Student: The target is a WapI family immunity protein from Burkholderiales, or possibly one domain of it.

Target sequence: MTIGTSRVRLHSGLRFSDHDCFLEVDGSVEDDPSLQSCGDARLIVRIQSNGYSGQATAWVHGEDLLRFREELASLNASLRGKAGLSSMSPGVLAIEVLSVSSRGHVAVQGSIGGQLYGENAMFWHSVSFGFEFEQSQLEQATRASWLQGDAA

Starting minibinder: MKKYQLGPVILYVEDFNSTRPPLVTIFVEFPNGDILTEKKYIRKLPDGDIELADGFKIAKLIQ

Predicted complex (target, then binder):
């Protein structure tokens, strides 16, 4: 039996890393056709970047998910352009994967955020992140299960 | 209008019937009685609770 070598070093999610910096995105696509959310994704995002870290959870529209998949595949193939993904709620998740040189260098940047209701006030928290990473990581990222619609 | 508990606040939400998070006007009541009006993407869960799309926060149905 071949449990493919592509799964030995992959998680079901998307990951970019460089030294101590990382972005991990795990998620699931709503696949119940009776629900209006069918095709939308629920994402769990963890980041560590230059001494800052955080976690966020967010919904993304299925239309935006499909666009991100197409853009990321194009970036992987050409090492030009960018791929962007934003949450339904503004400020909760923004990710951009992009070319940063004419020589095929790539980076990821963005922010995560969330709201806390206290007893007397509401607070918004956010963390920005960004780092270059080895372009070979793009191919593995395009294979993330939630990005490929593995729900059948 | 239904009431939901989310941590220290009570959310008042007009009825809606959507599992895709629509943008809905809510009223947030703090323990001191102050009320904040917001628009949030929320969805109804099968058990009657709601989920705020920002952060997957579950607010529990009170009534």

Tutor: The structures and binding outcomes here are all computer predictions, not measurements.

Student: What does mutating the binder's proline 21 to phenylalanine do?

Tutor: It comes out ahead in the prediction and becomes the parent sequence. Both residues reach from a loop to the target's Trp59 and Met88, but an aromatic ring probably covers that hydrophobic patch more fully. The binder's Arg43 also gains a salt bridge to target Glu30.

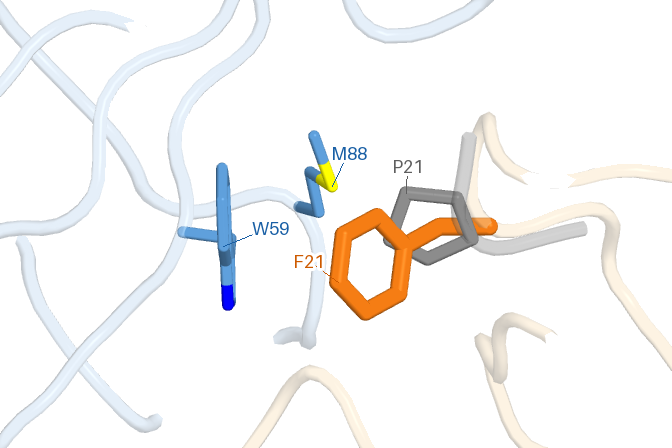
Proline 21 to phenylalanine beside Trp59 and Met88, with the old side chain gray, the new one orange and target residues blue. Dashes in these pictures mark polar contacts in a single prediction; the text follows the consensus of the predictions, so the two can differ.

Student: And proline 8 to tryptophan?

Tutor: The calculation is about even, so the parent sequence stays. Tryptophan rests against the same target loop residues as proline, Gly118 and Glu119, and its extra bulk finds no new partner.

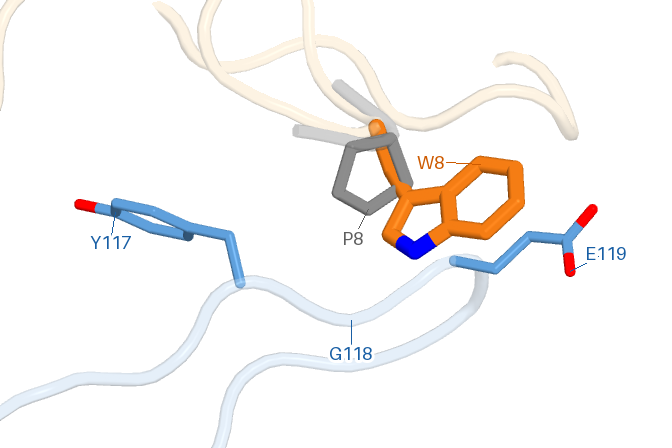
Proline 8 to tryptophan near target Tyr117, Gly118 and Glu119.

Student: What about threonine 19 to serine with phenylalanine 30 to methionine?

Tutor: That variant is a poorer predicted binder. In its loop, Ser19 loses threonine's hydrogen bonds to target Gln36. On the third strand, Phe30 lies across the target's Tyr117, Glu119, Asn120 and Ala121, whereas methionine keeps only Ala121. Either loss could be responsible.

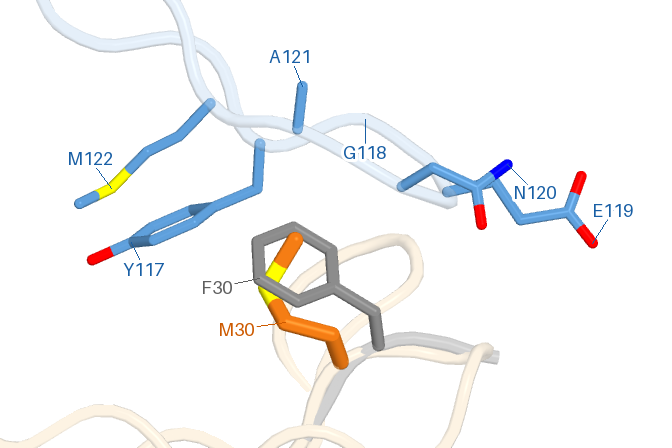
Phenylalanine 30 to methionine along target residues Tyr117 to Met122.

Student: Leucine 52 to phenylalanine, together with phenylalanine 56 to tryptophan?

Tutor: The calculation favors this pair, and both mutations enter the parent sequence. The contacts don't readily explain why. Phe52, on the fifth strand, only grazes target Trp59, while Trp56, in a loop, keeps target Thr57 but gives up Arg42 and Trp59. New packing elsewhere, including binder Leu36 against target Met122, may contribute.

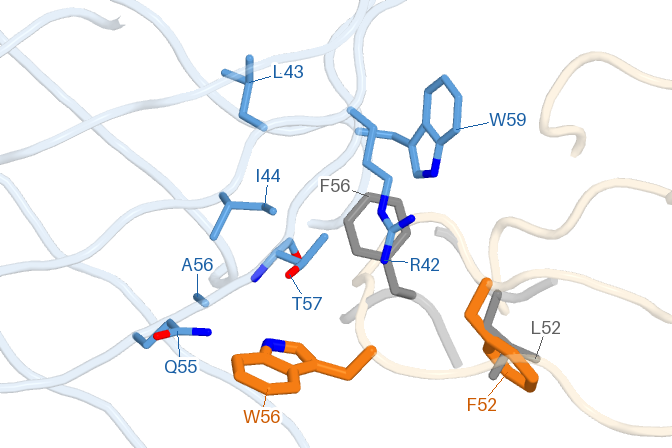
Leucine 52 to phenylalanine and phenylalanine 56 to tryptophan near target Arg42, Thr57 and Trp59.

Student: How about serine 18 to phenylalanine and glutamate 38 to threonine?

Tutor: They are expected to hurt badly. The loop residue Ser18 hydrogen-bonds to target Gln36, which phenylalanine's ring cannot do. Glu38, on the fourth strand, bonds to the target's Gln115 and Tyr117, and threonine seems too short to reach either.

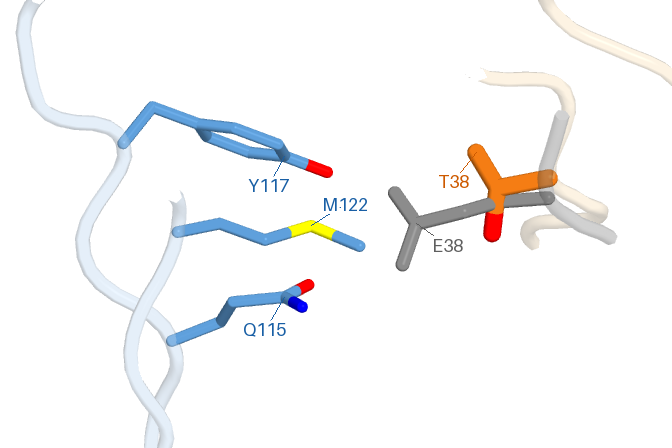
Glutamate 38 to threonine beside target Gln115, Tyr117 and Met122.

Student: Suppose we combine threonine 19 to leucine, arginine 20 to tyrosine, glycine 55 to glutamine and tryptophan 56 to histidine?

Tutor: This variant falls far behind in the prediction. Leu19 loses the hydrogen bonds to the target's Gln36 and Ser37, and uncharged Tyr20 forfeits salt bridges to its Asp40 and Glu63. In the other loop, Gln55 gains a backbone bond to target Thr57 and His56 touches target Arg42, apparently without making up the difference.

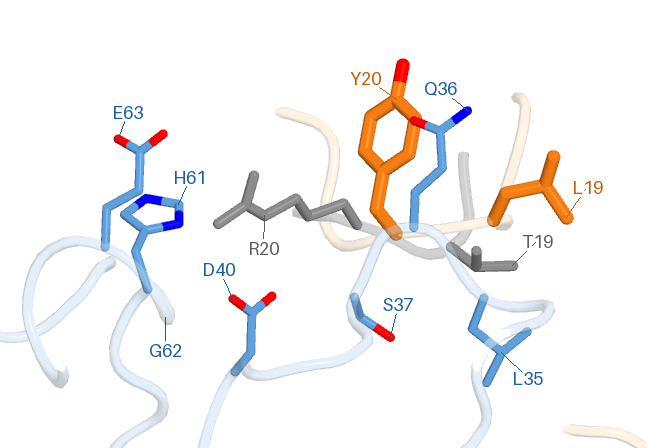
Threonine 19 to leucine and arginine 20 to tyrosine near target Gln36, Ser37, Asp40 and Glu63.

Student: What happens with lysine 40 to arginine and alanine 53 to glycine?

Tutor: The calculation disfavors them. Arg40, on the fourth strand, adds a hydrogen bond to target Tyr117, but the binder's Glu38 loses its bond to target Gln115. Gly53 keeps alanine's backbone bond to target Trp59 yet lacks the methyl group that meets target Met88, and it may loosen the loop.

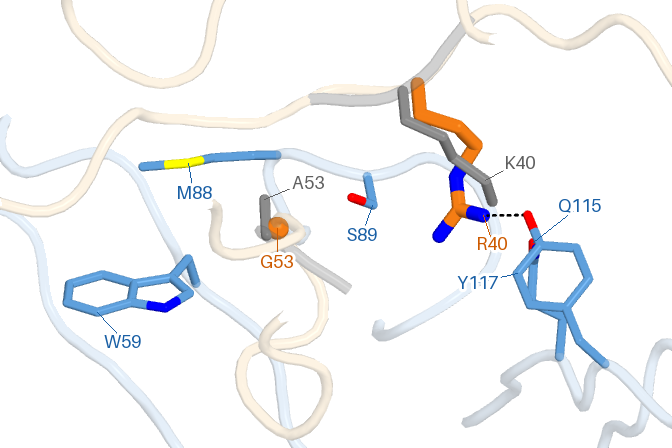
Lysine 40 to arginine and alanine 53 to glycine near target Trp59, Met88, Gln115 and Tyr117.

Student: And valine 9 to histidine, arginine 20 to lysine, proline 22 to glutamate and lysine 57 to glycine?

Tutor: These are predicted to stabilize the complex, and all four join the parent sequence. On the second strand, His9 preserves valine's packing against target Tyr117 and adds a hydrogen bond to the backbone of target Gly118. Binder Thr19 also gains a backbone-to-backbone bond with target Ser37. Yet Lys20 lacks arginine's salt bridges, Gly57 drops a bond to target Gln115, and position 22 has no lasting contact either way. No single mutation can take the credit.

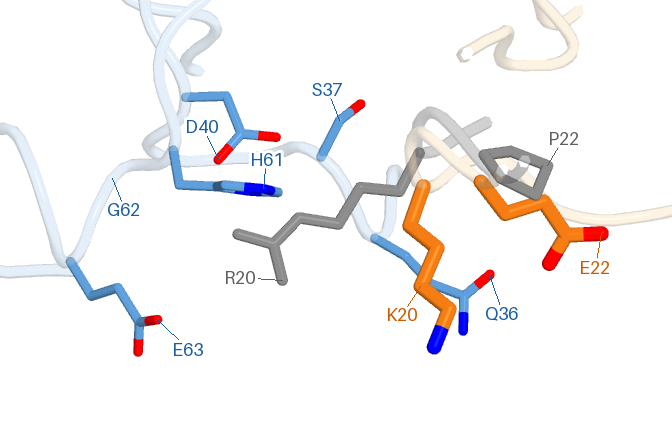
Arginine 20 to lysine and proline 22 to glutamate near target Gln36, Asp40 and Glu63.

Student: Asparagine 32 to glycine with tyrosine 41 to phenylalanine?

Tutor: Predicted binding hardly changes, and the parent sequence stands. Loop position 32 trades a hydrogen bond to target Asn120 for a backbone bond to Glu119. On the fourth strand, Phe41 meets target Met88 as tyrosine does, suggesting the hydroxyl is dispensable.

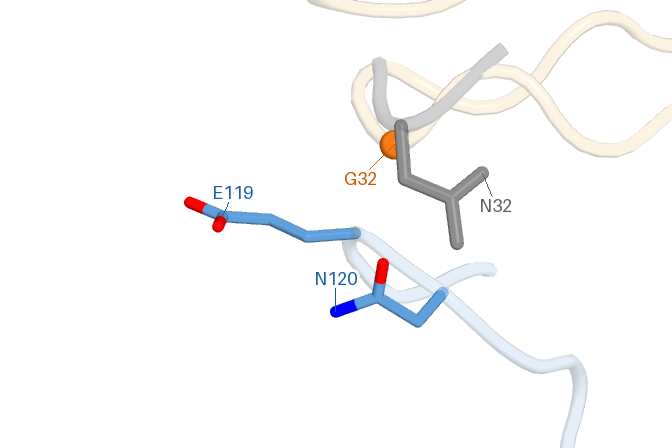
Asparagine 32 to glycine beside target Glu119 and Asn120.

Student: How do phenylalanine 21 to methionine and glutamate 51 to aspartate fare?

Tutor: They make a much poorer predicted binder. Met21 retains the ring's partners and adds target Gln36. On the fifth strand, however, Glu51 hydrogen-bonds to target Trp59 and packs against it, and aspartate, one carbon shorter, does neither. That is a plausible cause, though this pair can't establish it.

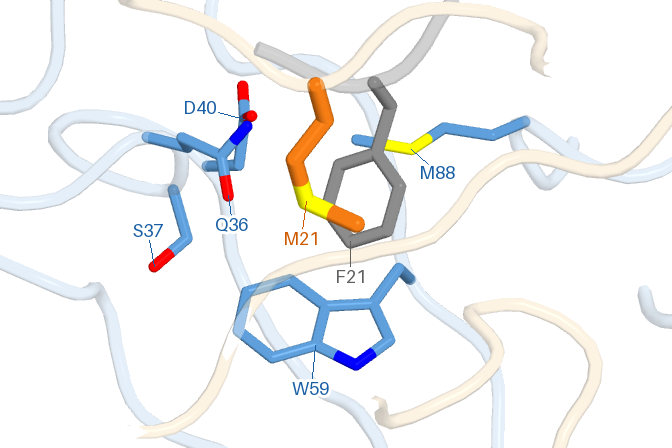
Phenylalanine 21 to methionine among target Gln36, Ser37, Trp59 and Met88.

Student: What of serine 18 to tyrosine, glutamate 38 to aspartate, proline 46 to glutamate and alanine 53 to leucine?

Tutor: The variant is strongly disfavored, with no reliable bound structure to inspect. In the parent sequence, Ser18 brushes target Gln36, Glu38 bonds to Gln115 and Tyr117, Pro46 touches Leu35, and Ala53 nestles against Trp59 and Met88. Leucine might crowd that last site, but the cause is uncertain.

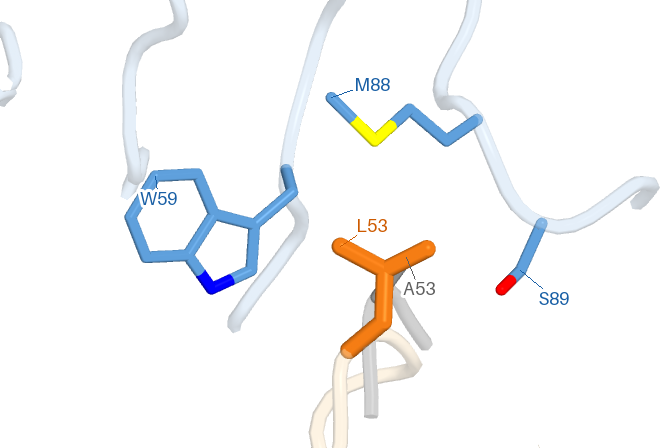
Alanine 53 to leucine near target Trp59, Met88 and Ser89.

Student: And alanine 53 to glutamate alone?

Tutor: It is predicted to destabilize the complex severely, and its placement on the target becomes uncertain. Alanine's backbone bond holds it close to target Trp59, with Met88 alongside, so a longer, charged side chain probably fits poorly. Together with the glycine and leucine variants, this suggests a spot sized for a methyl group.

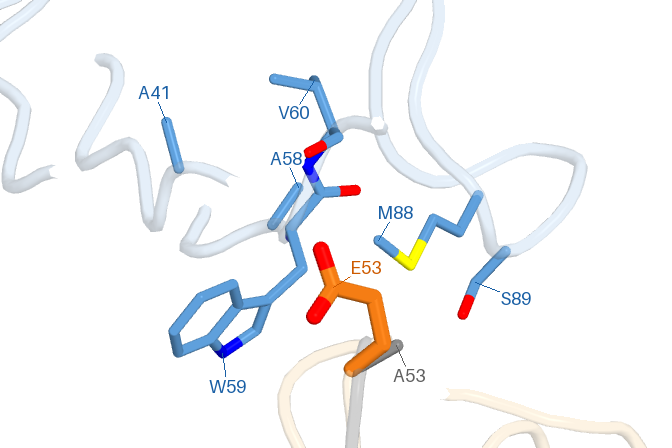
Alanine 53 to glutamate, laid onto the parent sequence's pose, near target Trp59 and Met88.

Student: What if we revert histidine 9 to valine and tryptophan 56 to phenylalanine?

Tutor: That comes out behind in the prediction. Val9 still touches target Tyr117 but cannot hydrogen-bond to Gly118. Trp56 by now leans on Tyr117 too, and phenylalanine keeps that contact while adding target Gln115. The missing histidine bond may matter, although binder Lys40 and Asp54 also lose hydrogen bonds.

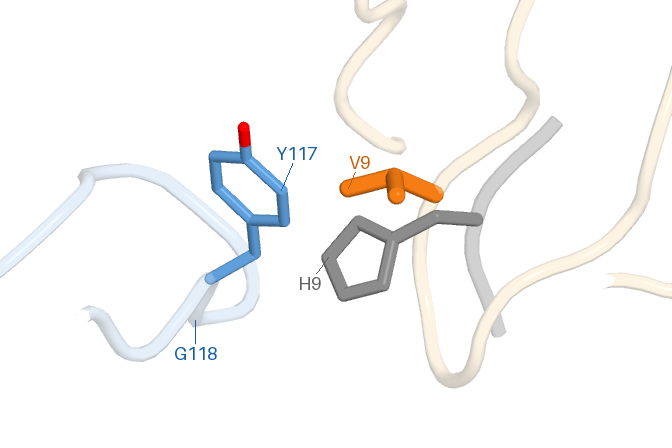
Histidine 9 to valine beside target Tyr117 and Gly118.

Student: Glutamate 51 to proline?

Tutor: On its own, this is expected to hurt greatly. Both the hydrogen bond and the packing with target Trp59 disappear, as they do with aspartate, which points to glutamate's reach being important. Proline may also distort the strand.

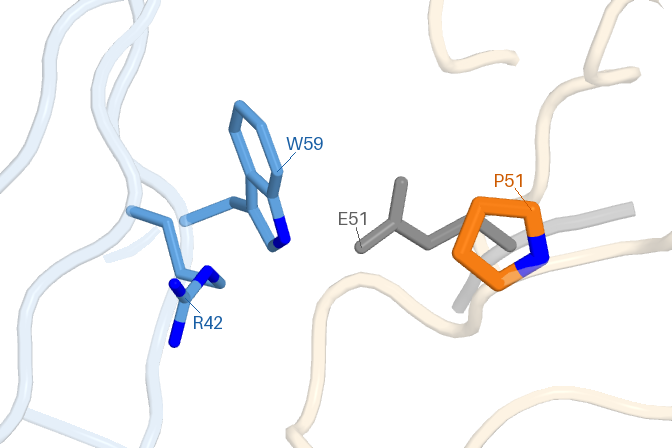
Glutamate 51 to proline near target Arg42 and Trp59.

Student: How about phenylalanine 21 to isoleucine with aspartate 54 to glutamate?

Tutor: The calculation heavily disfavors them and yields no trustworthy complex. Branched isoleucine may fail to replace the flat ring against the target's Ser37, Trp59 and Met88. Asp54 makes a backbone hydrogen bond from its loop to target Ser89, and we can't tell whether that survives.

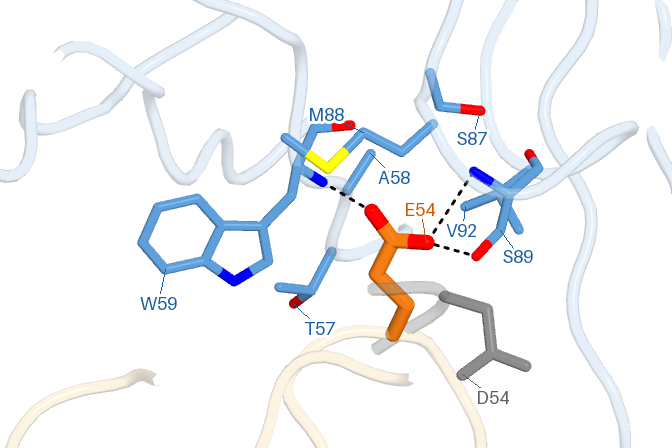
Aspartate 54 to glutamate near target Met88, Ser89 and Val92.

Student: Then valine 28 to leucine, phenylalanine 30 to tyrosine, proline 31 to tyrosine and glutamate 38 to aspartate?

Tutor: The result is a poorer predicted binder. Leu28, on the third strand, keeps target Tyr117, and Tyr31 adds a backbone bond from its loop to target Glu119. But Tyr30 slips off the target's Tyr117 and Gly118, and the shorter Asp38 holds Tyr117 while losing Gln115. Those losses may outweigh the gain.

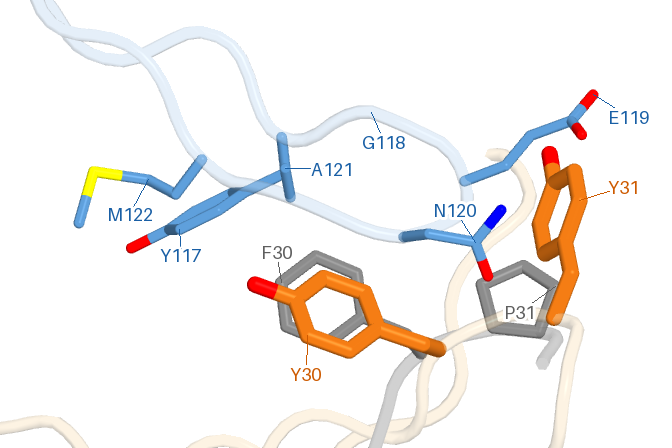
Phenylalanine 30 to tyrosine and proline 31 to tyrosine along target Tyr117 to Met122.

Student: And histidine 9 to valine, lysine 20 to arginine, aspartate 54 to glutamate and tryptophan 56 to phenylalanine?

Tutor: This combination also lands behind in the prediction. Val9 again lacks the bond to target Gly118, Phe56 again adds Gln115, and Arg20 touches Gln36 without recovering its salt bridges. Glu54 bonds to target Ser89 and touches Val92. Since glutamate can be accommodated here, isoleucine at 21 looks the likelier problem in their earlier pairing.

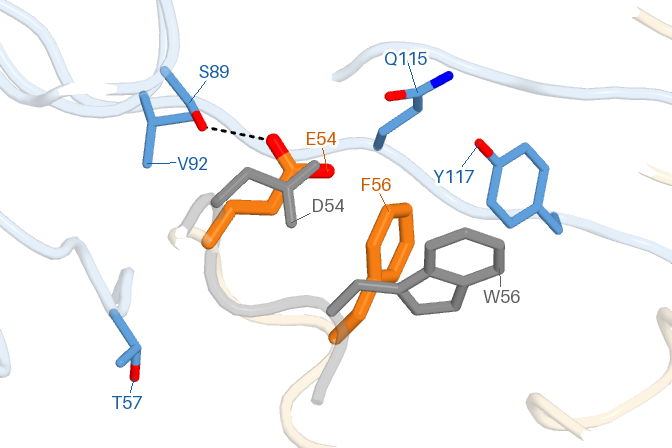
Aspartate 54 to glutamate and tryptophan 56 to phenylalanine near target Ser89, Val92, Gln115 and Tyr117.

Student: What does threonine 19 to glutamine do?

Tutor: It is expected to hurt. Threonine packs against target Leu35 and hydrogen-bonds to Gln36 and Ser37, whereas glutamine only skims them. Serine and leucine lose their grip here too, so threonine's compact, branched shape and its hydroxyl probably work together.

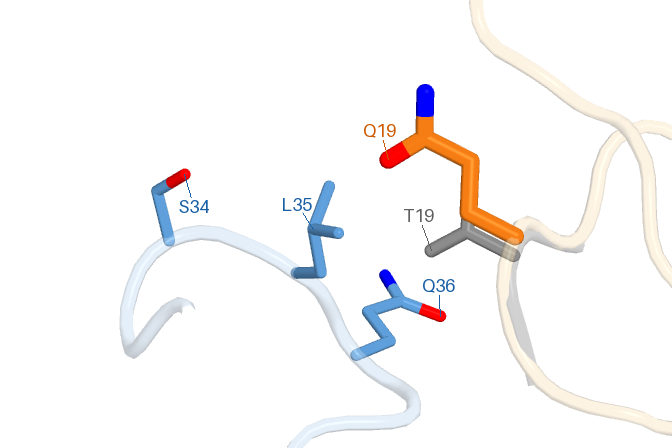
Threonine 19 to glutamine beside target Ser34, Leu35 and Gln36.

Student: What about histidine 9 to isoleucine, lysine 20 to leucine, phenylalanine 21 to valine and asparagine 32 to serine?

Tutor: They come out far behind, and the prediction cannot settle on a binding mode. The original residues contact the target's Gly118, Gln36, Trp59 and Asn120, respectively. Valine at 21 echoes the isoleucine variant, but any of the four could contribute.

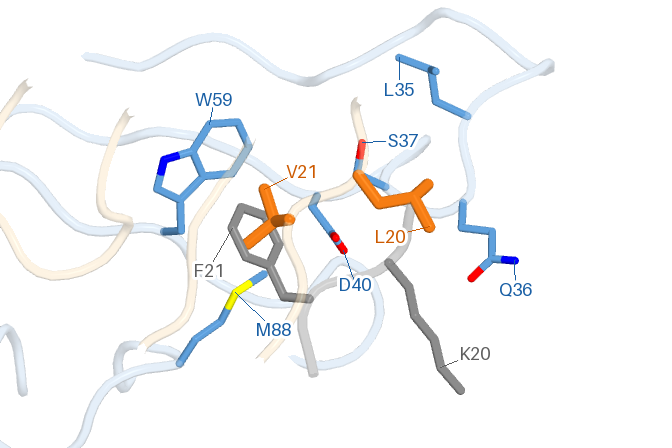
Lysine 20 to leucine and phenylalanine 21 to valine near target Gln36, Ser37, Trp59 and Met88.

Student: Which design is best overall?

Tutor: The current parent sequence is a far better predicted binder than the start, with a confidently modelled interface. It carries His9, Lys20, Phe21, Glu22, Phe52, Trp56 and Gly57.

Its sequence is: MKKYQLGPHILYVEDFNSTKFELVTIFVEFPNGDILTEKKYIRKLPDGDIEFADGWGIAKLIQ

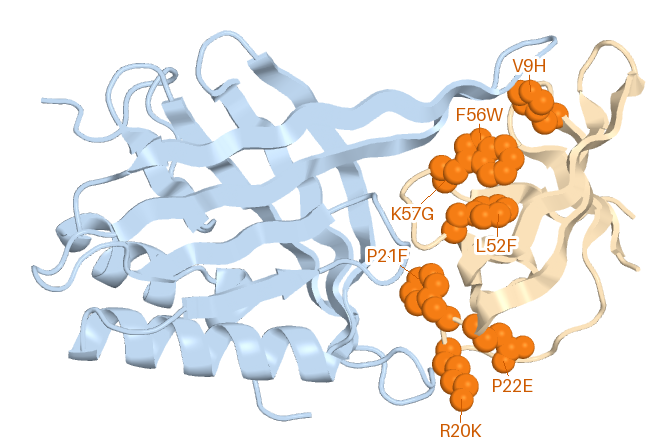
The final complex, with the target pale blue, the binder pale orange and side chains that differ from the start as orange spheres.

Student: So what does this target want from a binder?

Tutor: The predictions favor covering three areas. Around the target's Trp59 and Met88, they favor an aromatic ring at binder position 21, a small alanine at 53 and a glutamate at 51 long enough to reach the tryptophan. Along the target's Leu35 to Ser37, they favor threonine at 19. Each of these has support from a single mutation.

Around the target's Gln115 to Ala121, the evidence comes from combined mutations. It points to phenylalanine at 30, glutamate at 38 for two hydrogen bonds, and histidine at 9 to pack and bond at once, with tryptophan at 56 nearby.

The calculations argue against charge or bulk at 53, proline or a shortened side chain at 51, shortening 38, replacing Thr19 and, more tentatively, branched aliphatic residues at 21. Binder positions 8, 32 and 41 appear more forgiving.